Student: The target site has a valine wedged in sequence between two phenylalanines on a helix. What protein is this, and what faces it?

Tutor: It is an Rha family transcriptional regulator from Pseudomonadota, possibly just one domain, and the binder is a nanobody. All structures and binding effects here are inferred by computation, not observed.

Student: The target sequence is: MTPLKKAIFVFGREHIAQAAGVSSPSLVSHWVRRGVPPKHCKAIEKATDGLVTAHDLRPDIFPTPDNLPTEVNQ

The starting nanobody, numbered sequentially along its chain, is: EVQLQASGGGFVQPGGSLRLSCAASGSISSLVSVGWFRQAPGKEREFVSAINFDIGDESYYADSVKGRFTISRDNSKNTVYLQMNSLRAEDTATYYCAPLRSRGGPPEYGYWGQGTQVTVSS

How do they meet?

Tutor: That valine is Val10, between Phe9 and Phe11. The binder's Ser33, Ala50, Tyr60, Leu100 and Arg101 surround it. Nearby, the binder's framework residues Phe37, Arg45 and Phe47 engage the target's Asp49, with Arg45 forming a salt bridge.

Student: Will the target be bound less tightly after S33F+Y109F?

Tutor: Yes, far less tightly, the prediction says. In CDR1, Ser33 touches the target's Val10 and hydrogen-bonds to its backbone, while Tyr109 in CDR3 only grazes Phe11 and His15. Both edits remove a hydroxyl, and the variant finds no reliable placement. Crowding at 33 is plausible, but neither edit is isolated.

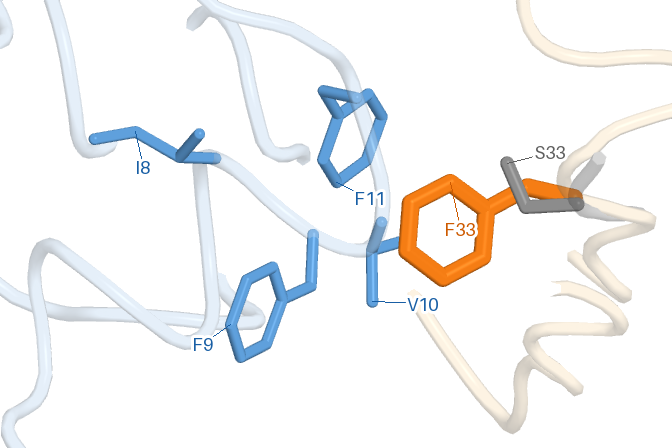
S33F is overlaid on the earlier pose near Phe9, Val10 and Phe11, with the old side chain gray, the new one orange and target residues blue. Dashes in these pictures mark polar contacts in a single prediction; the text follows the consensus of the predictions, so the two can differ.

Student: Is F53W+D54G expected to be affinity-enhancing or affinity-reducing?

Tutor: Expected to be strongly reducing. Neither CDR2 residue has a lasting contact with the target, yet the binding arrangement becomes uncertain. Contacts don't explain this; the loop's shape may change.

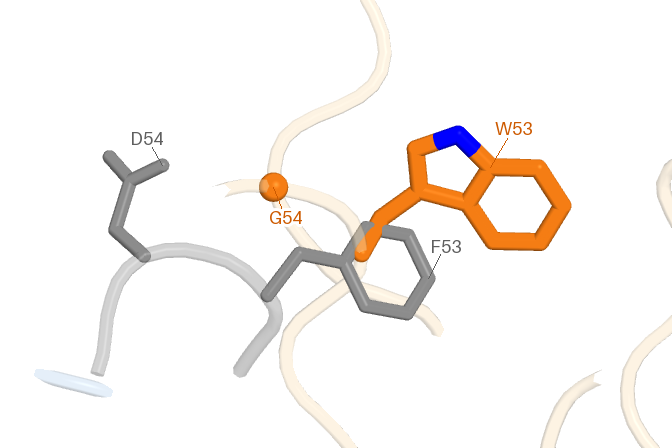
F53W+D54G is overlaid on the earlier pose, with no target residue close enough to draw.

Student: Does binding get worse or better with A50P+L100H?

Tutor: Much worse, in the prediction. Ala50 in CDR2 rests against the target's Val10, and Leu100 in CDR3 against Val10 and Phe11. No dependable complex emerges afterward. Proline could distort the backbone, or histidine could be too polar for this greasy patch.

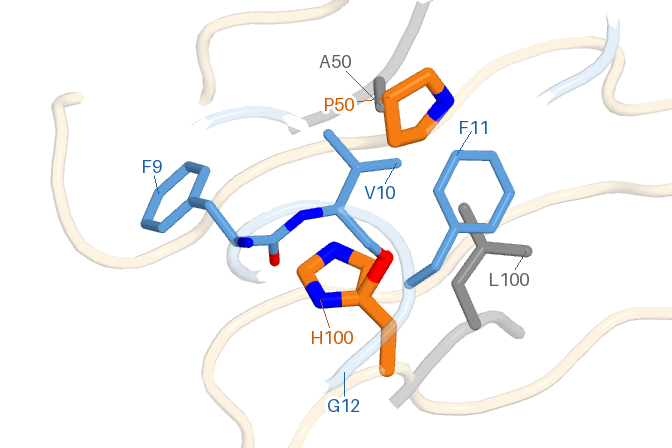
A50P+L100H is shown with the target's Phe9, Val10, Phe11 and Gly12.

Student: Should I prioritize L100A when choosing which binders to make?

Tutor: No, predicted binding falls sharply, and the model cannot settle on a pose. Alanine is probably too short to cover the target's Val10 and Phe11 as leucine does.

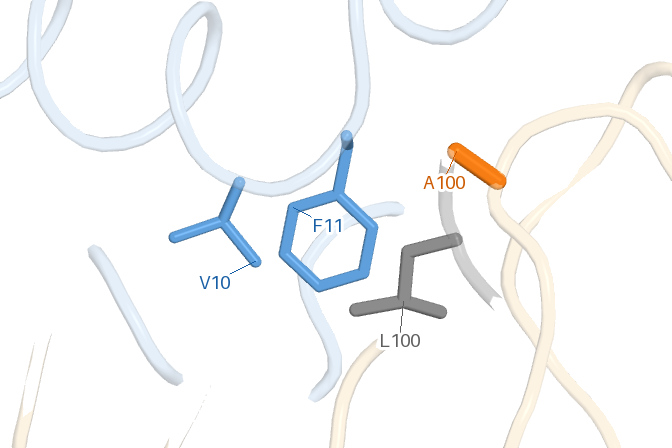
L100A is shown beside the target's Val10 and Phe11.

Student: Will the target be held less tightly after I55R?

Tutor: Yes, far less tightly, as modelled. Ile55 in CDR2 lies against the target's Phe9, and with arginine the placement is unreliable. Arginine can also lie along an aromatic ring, so the contacts offer no clear reason.

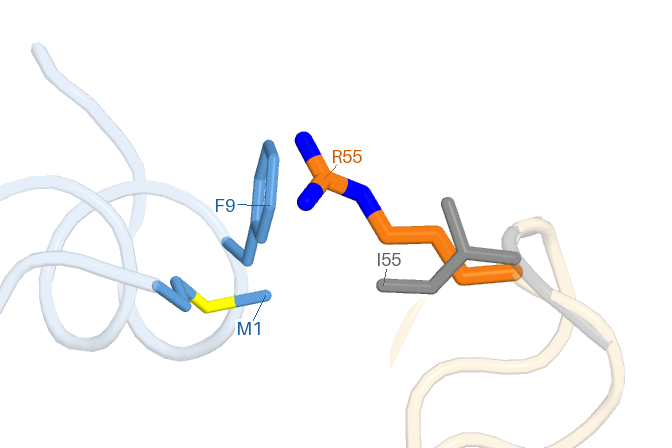
I55R is overlaid on the earlier pose near the target's Met1 and Phe9.

Student: Is L100F expected to enhance or reduce affinity?

Tutor: Expected to reduce it greatly, leaving no trustworthy pose. Phenylalanine stays hydrophobic, but its flat ring may not fit where leucine meets the target's Val10 and Phe11.

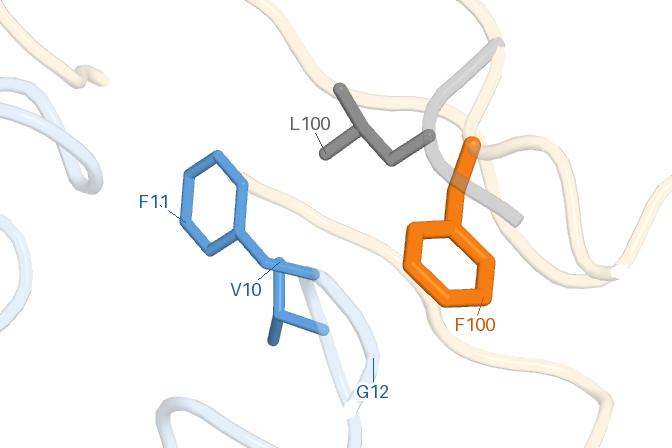
L100F is overlaid on the earlier pose by the target's Val10, Phe11 and Gly12.

Student: Does binding get worse or better with R101V?

Tutor: Most likely much worse, by the computation. Arg101 in CDR3 hydrogen-bonds to the backbone of the target's Phe9 and runs along Val10, Phe11 and Gly12. Valine has neither that reach nor a side-chain donor, which may be why the complex becomes ill-defined.

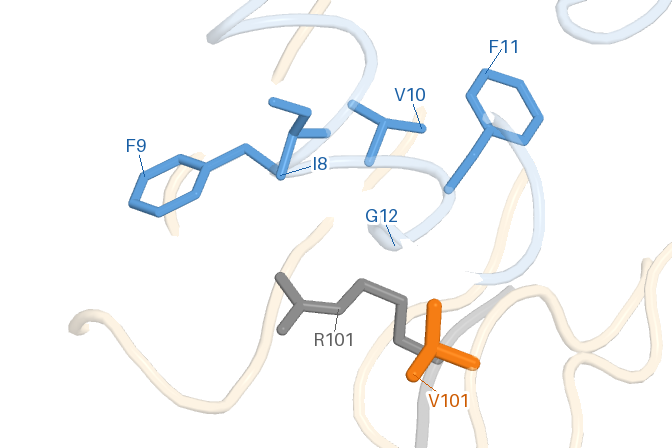
R101V is shown with the target's Ile8 through Gly12.

Student: Should I prioritize N52F?

Tutor: No, computed binding drops steeply. Asn52 in CDR2 also hydrogen-bonds to the backbone of the target's Phe9. A phenyl ring cannot do that and needs more room, and either problem could explain why no convincing pose remains.

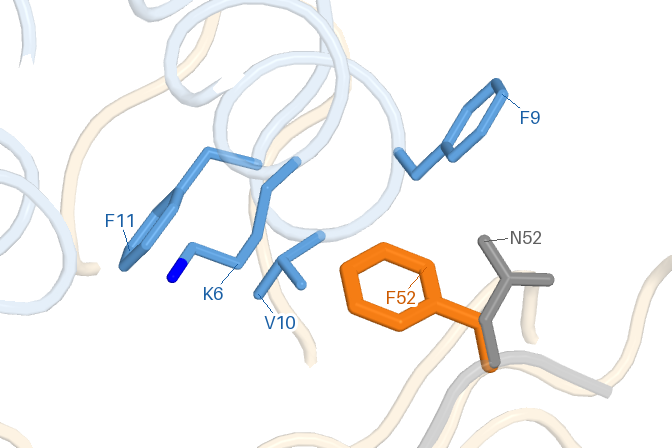
N52F is overlaid on the earlier pose near the target's Lys6, Phe9, Val10 and Phe11.

Student: Will binding be less tight after R101M?

Tutor: Yes, it is predicted to be far weaker, with the placement in doubt. Methionine keeps much of arginine's length but cannot donate a side-chain hydrogen bond to the target's Phe9 backbone. Together with valine, this suggests that the charged tip matters.

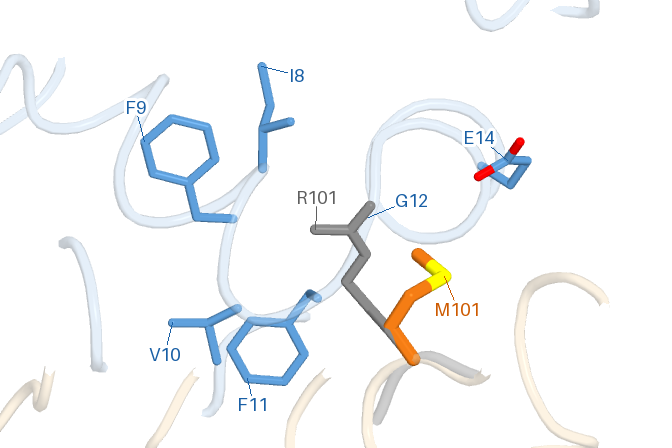
R101M is shown with the target's Ile8 through Gly12, and Glu14.

Student: Is S33V expected to be enhancing or reducing?

Tutor: Expected to be strongly enhancing, and it becomes the running best. Valine gives up serine's hydrogen bond but still touches the target's Val10, probably with a better nonpolar fit. Elsewhere, the binder's Tyr109 gains hydrogen bonds to Asp49 and the Ala47 backbone, while its Leu100 leaves Val10 and keeps Phe11.

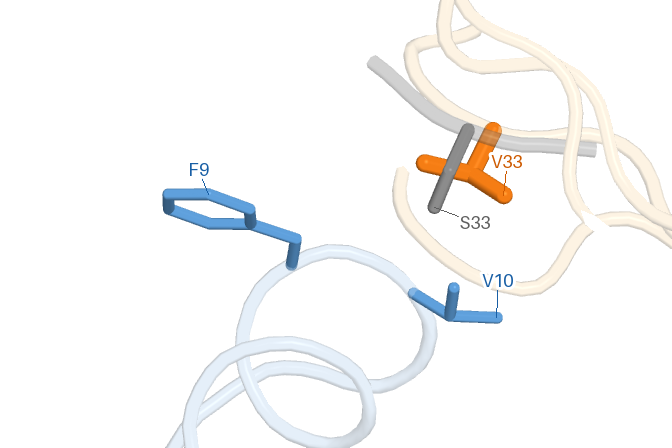
S33V is shown beside the target's Phe9 and Val10.

Student: With S33V carried forward, does I55R+P106K make binding worse or better?

Tutor: Better, in the prediction, so both edits join the running best. Ile55 has no steady contact in the S33V design, whereas Arg55 lies against the target's Phe9. In CDR3, Pro106 brushes Glu14, but Lys106 makes no lasting contact, and Tyr109 loses its bond to Ala47. Neither edit can take the credit alone. Since I55R fares badly in the starting design, its effect seems to depend on the residues accompanying it.

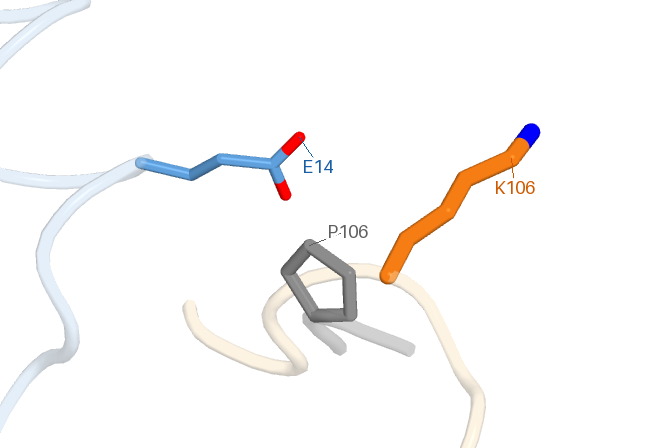
P106K is shown near the target's Glu14.

Student: Should I prioritize V33T on top of those?

Tutor: No particular reason; predicted binding is about the same, so Val33 stays. Threonine keeps the contact with the target's Val10 and restores the hydrogen bond to its backbone. Valine and threonine share a branched shape that serine lacks, so shape seems to count for more than that bond.

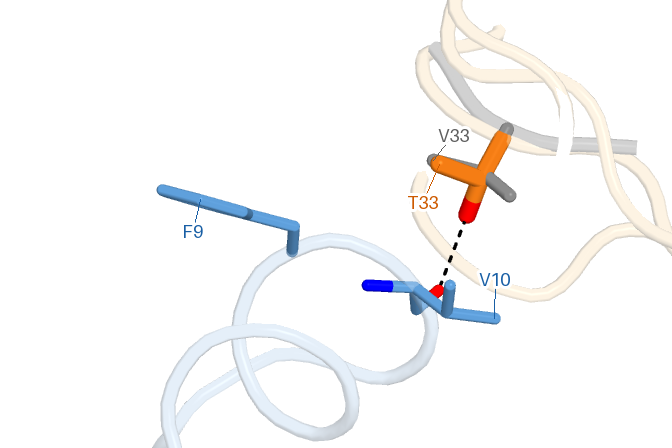
V33T is shown beside the target's Phe9 and Val10.

Student: Will the target be bound less tightly after R55P+L100G?

Tutor: Yes, far less tightly, as computed, with no settled pose. Arg55 touches the target's Phe9 and Leu100 its Phe11. Proline constrains CDR2, while glycine removes a side chain from CDR3, and either could be responsible.

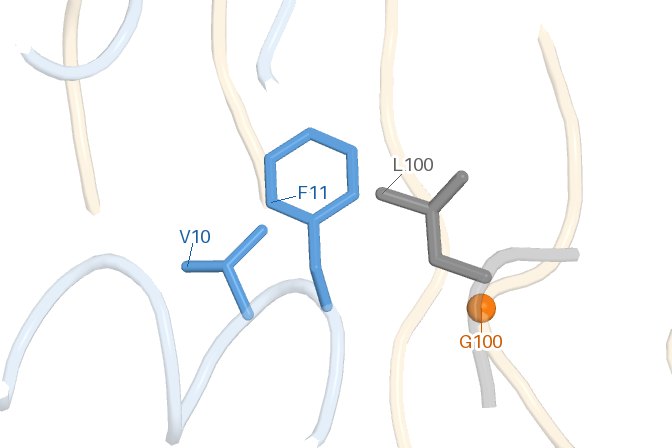
L100G is overlaid on the earlier pose by the target's Val10 and Phe11.

Student: Is L100Q expected to raise or lower affinity?

Tutor: Expected to lower it greatly, and the docking becomes doubtful. Glutamine is near leucine in size, but its polar amide is presumably a poor partner for the ring of the target's Phe11.

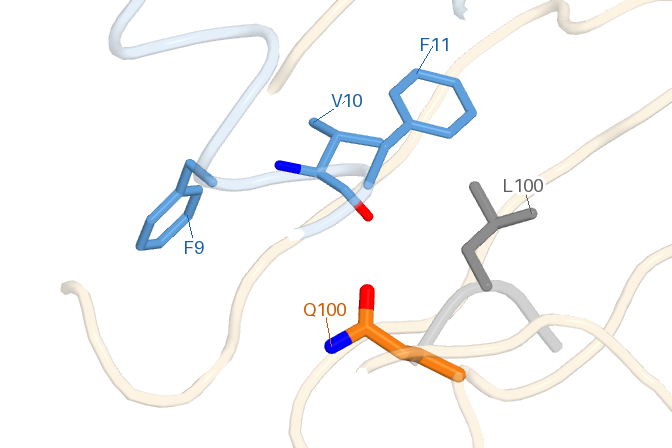
L100Q is shown with the target's Phe9, Val10 and Phe11.

Student: Does binding get worse or better with R55Q+Y109I?

Tutor: Much worse, the model suggests. Gln55 loses hold of the target's Phe9. Tyr109 touches Phe11 and His15 and hydrogen-bonds to Asp49, whereas Ile109 keeps only His15. Both edits cost contacts, so the blame can't be divided.

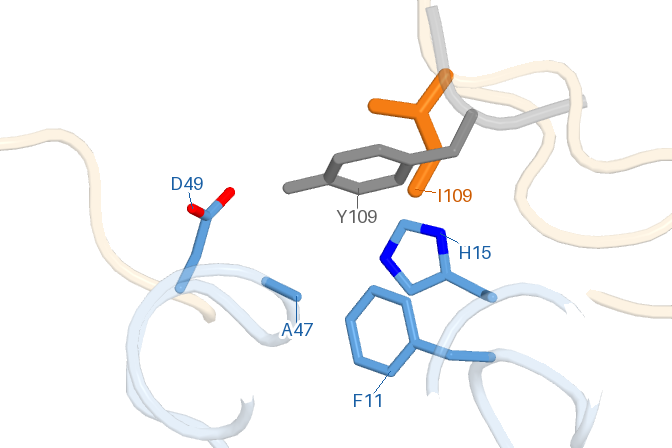
Y109I is shown with the target's Phe11, His15, Ala47 and Asp49.

Student: Should I prioritize L100W?

Tutor: No, modelled binding falls a long way, and no credible arrangement appears. Tryptophan is probably too bulky for leucine's place against the target's Phe11, echoing the phenylalanine result.

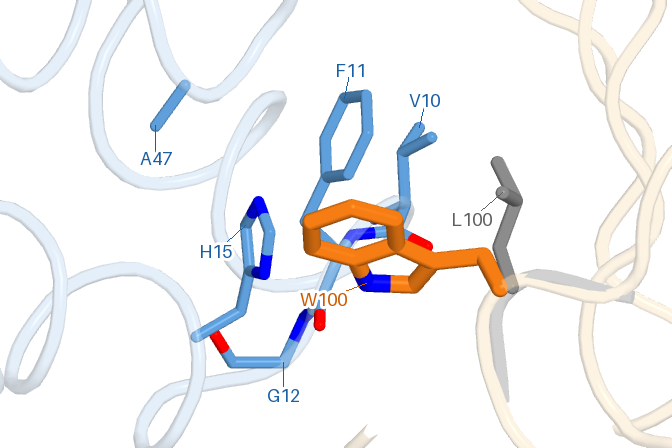
L100W is overlaid on the earlier pose near the target's Val10, Phe11, Gly12, His15 and Ala47.

Student: Will the target be held less tightly after N52S+R55S?

Tutor: Yes, far less tightly, according to the prediction. Ser52 touches the target's Phe9 but lacks asparagine's hydrogen bond to its backbone, and Ser55 has no steady contact. The binder's Tyr60 and Arg101 now lean on Phe9, apparently without making up for the shorter side chains.

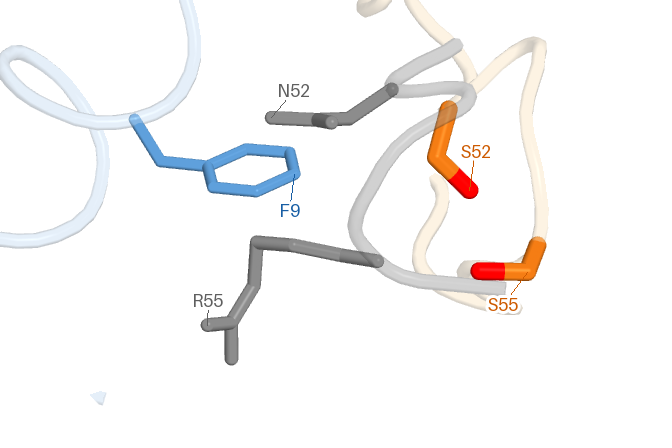
N52S+R55S is shown beside the target's Phe9.

Student: Is R55F+Y109L expected to be enhancing or reducing?

Tutor: Expected to be reducing. Phe55 preserves the contact with the target's Phe9, but Leu109 keeps only His15, losing Phe11 and the bond to Asp49. The binder's Phe47 picks up Phe11. The drop is milder than in the R55Q+Y109I round, perhaps because position 55 still reaches Phe9, though both positions differ.

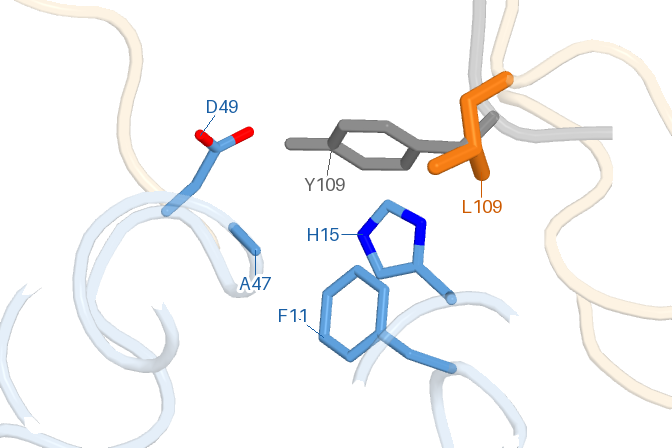
Y109L is shown with the target's Phe11, His15, Ala47 and Asp49.

Student: Does binding get worse or better with R55I+L100M?

Tutor: Far worse, as predicted, with no dependable placement. The edits replace Arg55, which touches the target's Phe9, and Leu100, which touches Phe11. Isoleucine at 55 is tolerated in the S33V design, so suspicion falls on the unbranched methionine, although this pair doesn't isolate it.

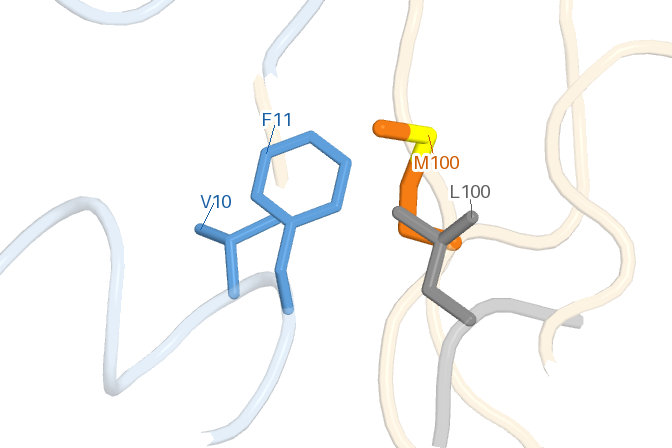
L100M is shown beside the target's Val10 and Phe11.

Student: Which design comes out best overall?

Tutor: The one carrying S33V+I55R+P106K. It is predicted to bind far better than the start, with a confidently modelled interface. Its sequence is: EVQLQASGGGFVQPGGSLRLSCAASGSISSLVVVGWFRQAPGKEREFVSAINFDRGDESYYADSVKGRFTISRDNSKNTVYLQMNSLRAEDTATYYCAPLRSRGGKPEYGYWGQGTQVTVSS

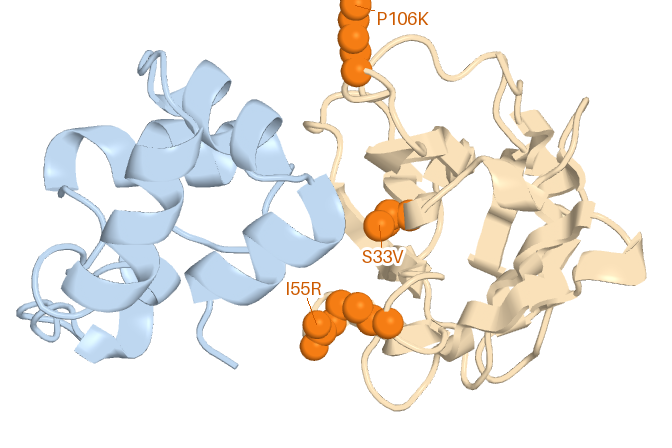
The final complex shows the target in pale blue and the binder in pale orange, with side chains that differ from the start as orange spheres.

Student: So what does this target want from a binder?

Tutor: The predictions favor close-fitting cover for its Phe9, Val10 and Phe11, with polar groups reaching the Phe9 backbone and Asp49.

Against Val10, they favor a small branched residue at binder position 33, either valine or threonine. Against Phe11, they favor leucine at 100, where every smaller, aromatic, polar or unbranched replacement tried does badly, alone or in a pair. Asn52 and Arg101 supply the hydrogen bonds to the Phe9 backbone.

Tyr109 appears useful for spanning Phe11, His15 and Asp49, though it is only ever changed in pairs. Arg55 suits Phe9 in the company of Val33 and Lys106. The framework's Phe37, Arg45 and Phe47 hold the Asp49 region and its Tyr60 rests on Val10, but none is tested by an edit.

The predictions argue against adding bulky rings at 52 or 100, removing the hydrogen-bonding groups at 52 or 101, and assuming that CDR2 residues without target contacts are free to change.